Designing a nanobody against leucine-rich repeat neuronal protein 1

The target is the fibronectin type-III domain of human leucine-rich repeat neuronal protein 1.

Target sequence: QVLKIYVKQTESHSILVSWKVNSNVMTSNLKWSSATMKIDNPHITYTARVPVDVHEYNLTHLQPSTDYEVCLTVSNIHQQTQKSCVNVTTKNA

Starting nanobody, numbered sequentially like the target: QVQLQESGGGLVQAGGSLRLSCAASGSISRKDNMGWYRQAPGKQREFVAISPERGTAYAGSVKGRFTISRDNAKNTVYLQMNSLEPEDTAVYYCNVYKGGRDYWGQGTQVTVSA

In silico complex, binder last:
């Protein structure tokens, strides 16, 4: 197992994700690379840095009833990367 | 440039609560990440909580006890610390991450006595 991201809870304006990371991939500079969002109107792309010892992240201030692709990219000090994505739709308001 | 001023630290008995505040000034917006780190004597600075534009996350050791919140109108981030334990004793630093750079306050001391 390498990197796997899961949706733990979905609300109308938030998505709670969690992940497990294979110990061979861990670095001190874990970069949470994107929550790539696609909406029928203009695309919104959001990227946030994720601290190394975090295993859960609550994405907030999202639009209701909207499809999002949430991706986490992790890197080690040797510039080896792993990426895991999930698709999730927020609930109605 | 971003300038940060922490407040709200102090001495409290175990089981008690404190609320830290950090006012940010200078070139900052709601899109910039704000957060809290801490450093205990003889240890490296460690992550506590972040409140980026579209998220929150906590260190495992404080999850459920600490709550980060943010008032974007005041460019201020808060850390509500409940159920404090002696191992929470540290200097708490406000952090802003903007444009690929970290900005730090001078820190506020939190001491939790048994």

However plausible they seem, all structures and binding effects here are computed, not measured.

Problem. Do the binder mutations Ile50 to Met, Pro52 to Ile and Arg54 to Thr raise predicted binding?

Solution. They don't; they lower it, and no reliable pose emerges. In the binder's CDR2, Ile50 rested on target Pro51, while Arg54 packed against target Tyr46 and hydrogen-bonded with Tyr46, Thr60 and His61. Threonine's shorter reach may be responsible, but three mutations came together.

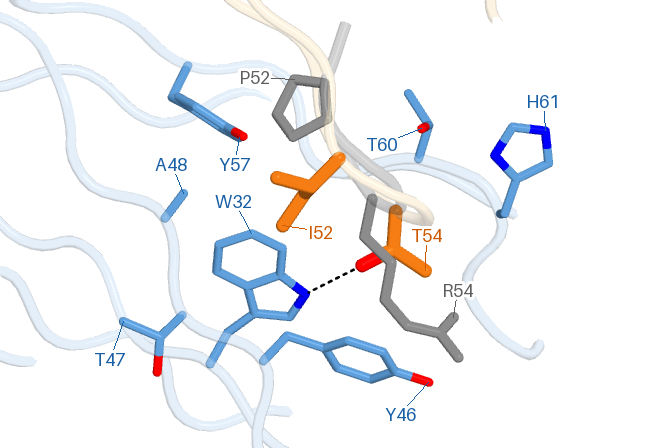
Arg54 to Thr and Pro52 to Ile near target Tyr46 and His61, with old side chains gray, new ones orange and target residues blue. The close-ups each come from a single predicted structure, whose polar contacts are dashed; the description keeps to bonds found in a majority of the models.

Problem. Would a candidate with Glu53 to Ala and Gly55 to Asn outcompete the starting design?

Solution. No, it is predicted to lose badly, with its placement uncertain. Glu53 only grazed the target, but Gly55's backbone hydrogen-bonded to target Thr60. A side chain may crowd that close approach.

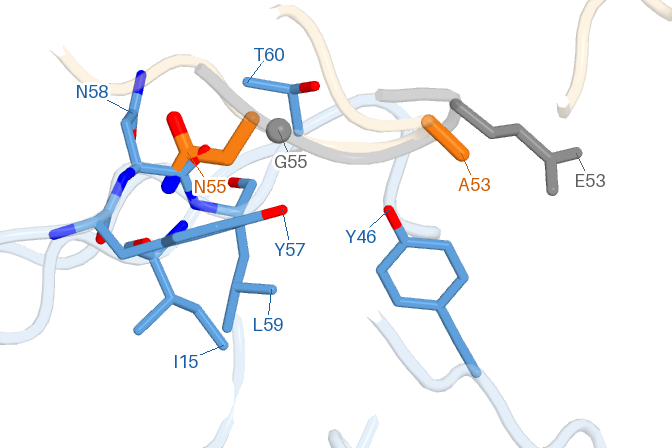
Gly55 to Asn and Glu53 to Ala, overlaid on the earlier pose near target Tyr46 and Thr60.

Problem. Do Pro52 to Ala and Tyr97 to Gly compromise binding?

Solution. They don't; they strengthen predicted binding. Alanine brushes target Tyr46 and Tyr57 as proline did, while glycine gives up CDR3 packing against target Arg49. These contacts don't explain the gain. Both mutations enter the best design so far.

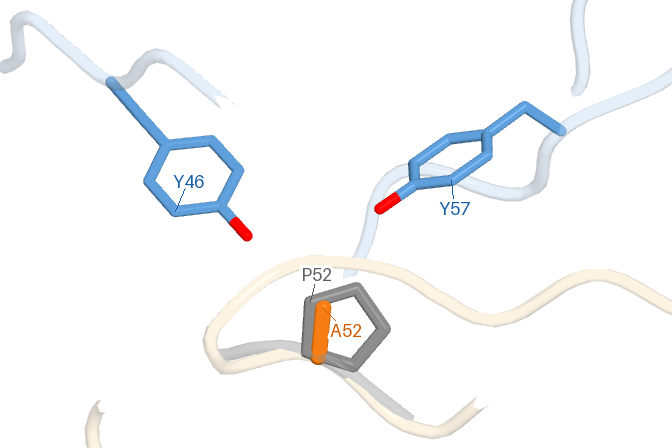
Pro52 to Ala beside target Tyr46 and Tyr57.

Problem. What would you anticipate from Ala52 to Ile with Gly55 to Phe?

Solution. A steep predicted decline, with no dependable pose. Both mutations add bulk where small residues lay near the target, Ala52 by its tyrosines and Gly55 by its Thr60, so crowding is plausible.

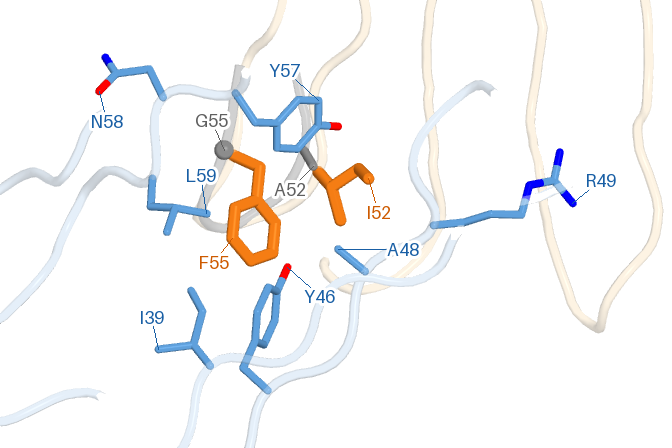
Gly55 to Phe and Ala52 to Ile near target Tyr46 and Tyr57.

Problem. Can Arg54 to Tyr, Thr56 to Asn and Ala57 to Met raise binding?

Solution. No, predicted binding falls sharply and the pose becomes uncertain. Thr56 paired backbones with target Asn58, and Ala57 nestled against target Val54 and Tyr57. Methionine may be too large there, or arginine's loss may suffice.

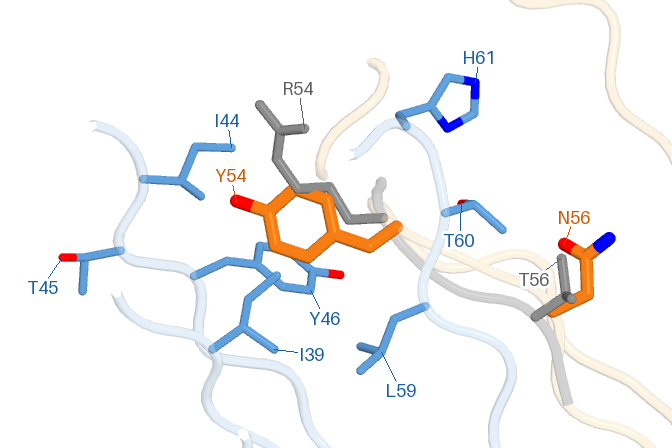
Arg54 to Tyr and Thr56 to Asn, overlaid on the earlier pose near target Tyr46 and Thr60.

Problem. Would Gly55 to Arg with Asp102 to Glu beat the best design so far?

Solution. No, it is expected to trail far behind, without a settled pose. In CDR3, Asp102 formed a salt bridge with target Arg49. Glutamate keeps that charge, so suspicion leans toward replacing the glycine.

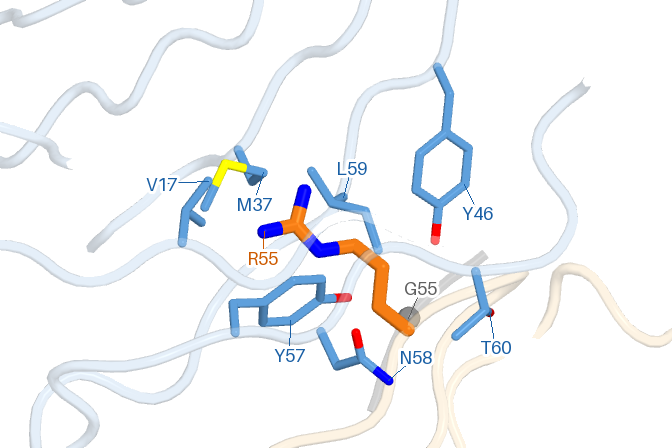
Gly55 to Arg, overlaid on the earlier pose near target Asn58 and Thr60.

Problem. Is binding compromised by Arg54 to Asp, Gly55 to Ala and Ala57 to Val?

Solution. Yes, severely in the prediction, and no trustworthy pose remains. Aspartate shortens the side chain that reached target His61 and reverses its charge, while the other mutations enlarge closely placed residues. Any could contribute.

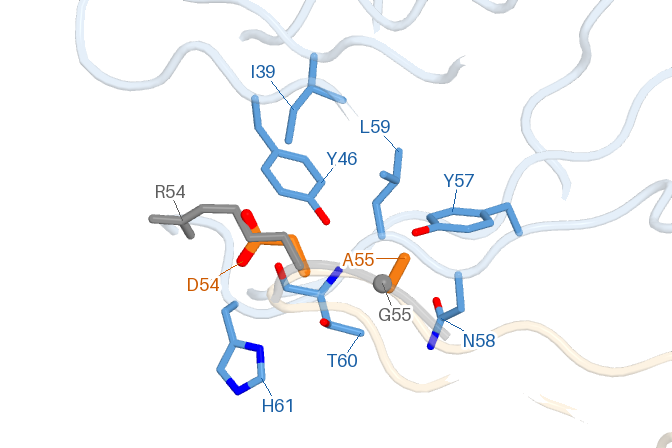
Arg54 to Asp and Gly55 to Ala, overlaid on the earlier pose near target Thr60 and His61.

Problem. What outcome would you expect from Arg54 to Val with Asp102 to Tyr?

Solution. A large computed decline, with the placement unresolved. Valine's side chain cannot hydrogen-bond to target His61, and tyrosine lacks the charge that paired with target Arg49, so two anchors probably go at once.

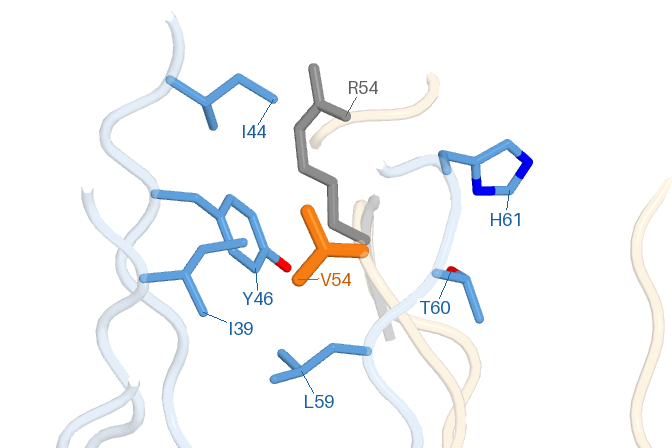
Arg54 to Val, overlaid on the earlier pose near target Tyr46 and His61.

Problem. Do Ile50 to Leu, Thr56 to Ile and Gly97 to Phe raise binding?

Solution. They do, as modelled. Leu50 still covers target Pro51. Ile56 keeps the backbone bond to target Asn58 and adds packing on Thr60, while Phe97 restores packing on target Arg49. The extra buried surface probably helps, and all three carry forward.

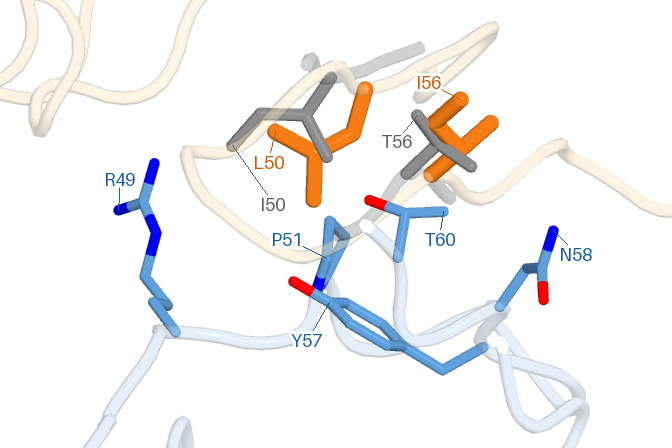
Thr56 to Ile and Ile50 to Leu with target Pro51, Asn58 and Thr60.

Problem. Would Ala52 to Arg, Arg54 to Asn and Ala57 to Val outcompete the best design so far?

Solution. No, a heavy loss is predicted, with no convincing pose. Both alanines lay close to target Tyr57, where room may be scarce, and asparagine has less reach than arginine toward target His61.

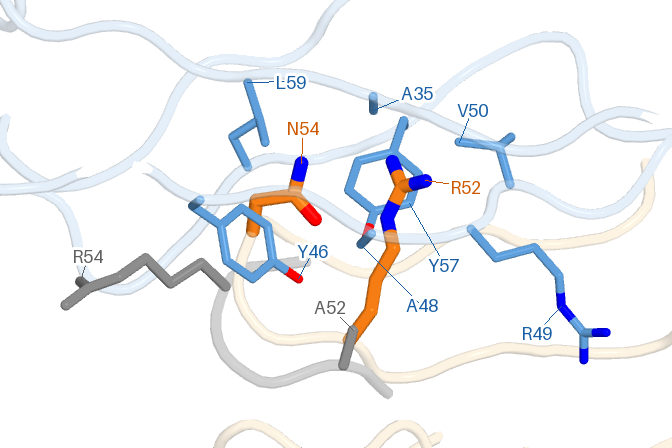
Arg54 to Asn and Ala52 to Arg, overlaid on the earlier pose near target Tyr46 and Tyr57.

Problem. Do Ile56 to Leu and Asp102 to Pro compromise binding?

Solution. Yes, predicted binding weakens. Leucine preserves isoleucine's contacts with target Asn58 and Thr60, but proline forfeits the salt bridge to target Arg49, which seems the likelier cause.

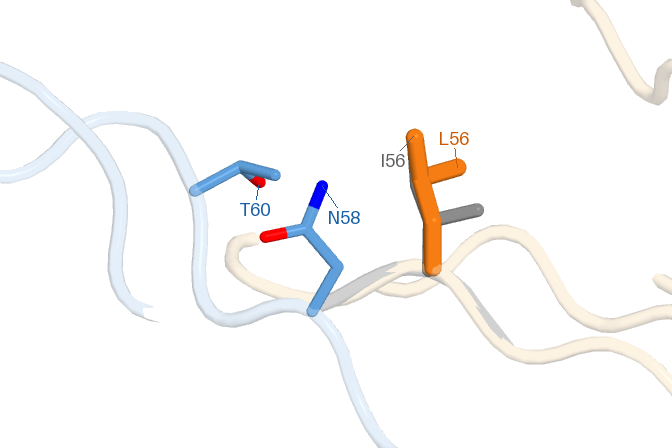
Ile56 to Leu beside target Asn58 and Thr60.

Problem. What would you anticipate from Arg54 to Asp with Tyr58 to Trp?

Solution. A major predicted decline and an uncertain pose. Binder Tyr58 had no lasting target contact, which points toward the loss of Arg54, though tryptophan's bulk could also matter.

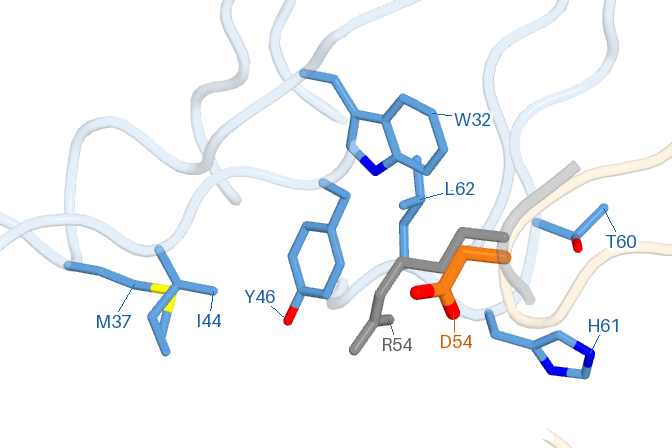
Arg54 to Asp near target Tyr46, Thr60 and His61.

Problem. Do Asn33 to Asp and Ile56 to Tyr raise binding?

Solution. They do, in the prediction. Tyr56 retains the backbone pairing with target Asn58 and the packing on Thr60, and now also packs against Asn58 and hydrogen-bonds to it through the side chain. A ring with a polar tip seems to suit this polar patch. In CDR1, Asp33 loses a faint touch on target Arg49, though its charge might still help from a distance. Both mutations are kept.

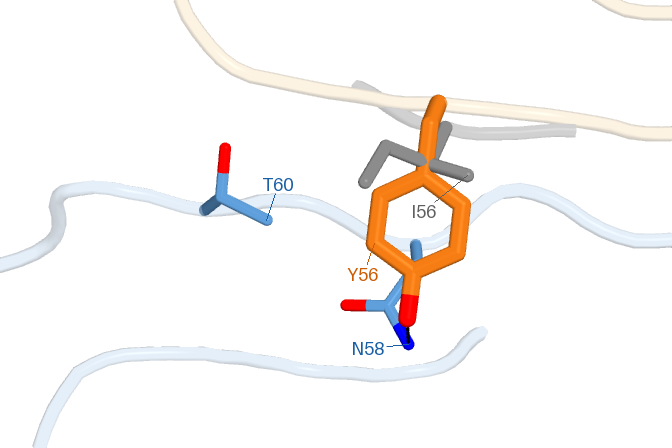
Ile56 to Tyr beside target Asn58 and Thr60.

Problem. Would Tyr56 to Trp, Tyr58 to Val and Phe97 to Tyr beat the best design so far?

Solution. Plausibly not; they look evenly matched in predicted binding. Trp56 packs on target Asn58 and bonds to it through the backbone, but leaves Thr60. Val58 drops a glancing contact with target Val54, and Tyr97 packs on target Arg49 as phenylalanine did. Aromatic swaps appear tolerated, but none is adopted.

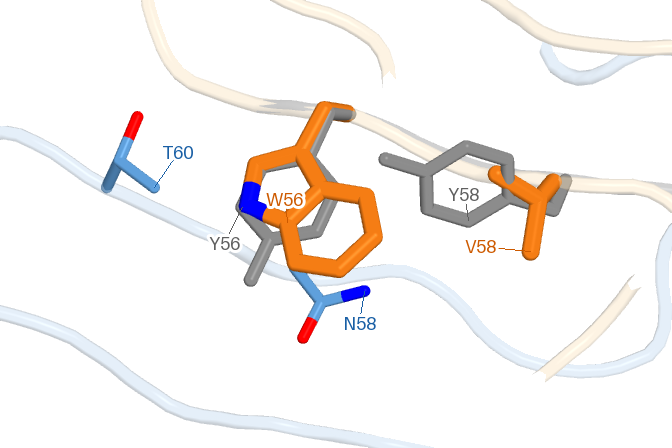
Tyr56 to Trp and Tyr58 to Val near target Asn58 and Thr60.

Problem. Is binding compromised by Arg54 to Ile, Tyr56 to Leu and Asp102 to Ser?

Solution. Yes, the modelled loss is large. Ile54 packs on target Ile39, Tyr46 and Leu59 but loses the hydrogen bonds to Tyr46 and His61. Leu56 keeps only its backbone bond, Ser102 abandons target Arg49, and binder Gly55 releases target Thr60. New hydrophobic contact apparently cannot repay so many losses.

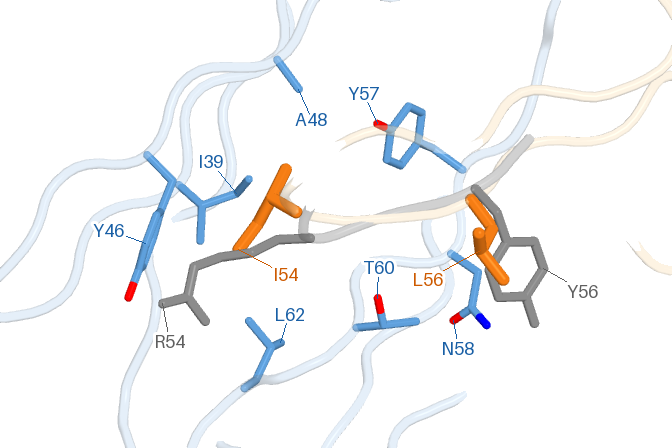
Arg54 to Ile and Tyr56 to Leu near target Ile39, Tyr46 and Asn58.

Problem. What would you expect from Ala52 to Pro, Glu53 to Tyr and Tyr56 to Thr?

Solution. A steep predicted decline. Pro52 skims the same target tyrosines as alanine. Tyr53 packs on target Tyr46, as Glu53 had come to do, and adds a backbone bond to target His61. Thr56, however, keeps only its backbone pairing with target Asn58, so losing that ring is a likely contributor.

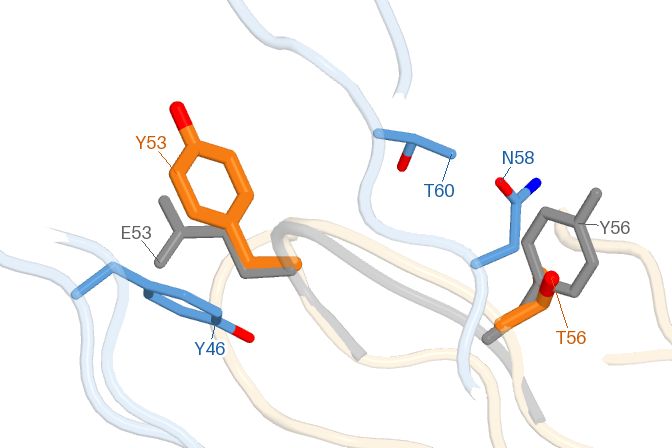
Tyr56 to Thr and Glu53 to Tyr near target Tyr46, Asn58 and Thr60.

The best design overall carries Asn33 to Asp, Ile50 to Leu, Pro52 to Ala, Thr56 to Tyr and Tyr97 to Phe. It is predicted to bind far better than the start, with a confidently modelled interface.

Final sequence: QVQLQESGGGLVQAGGSLRLSCAASGSISRKDDMGWYRQAPGKQREFVALSAERGYAYAGSVKGRFTISRDNAKNTVYLQMNSLEPEDTAVYYCNVFKGGRDYWGQGTQVTVSA

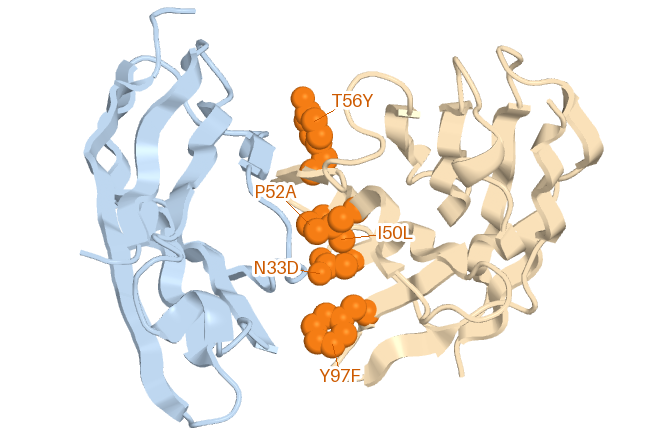
The final complex, with the target pale blue, the binder pale orange and side chains that differ from the start as orange spheres.

The predictions favor a CDR2 lying close along target Asn58 to His61, with arginine at binder position 54, glycine at 55 and an aromatic residue such as tyrosine at 56. They favor small residues at binder positions 52 and 57, and hydrophobic cover for target Pro51 from framework Phe47 and CDR2 Leu50. Target Arg49 is served by binder Asp102 and a ring at 97, although one improved candidate lacked that ring. Framework Lys63 pairs with target Glu56, despite sitting near the like-charged target Lys8.

The predictions argue against replacing binder Arg54 or Gly55, adding bulk at 52 or 57, or removing the charge at 102. Every such candidate fared worse, though each carried other mutations, so these lessons remain inferences.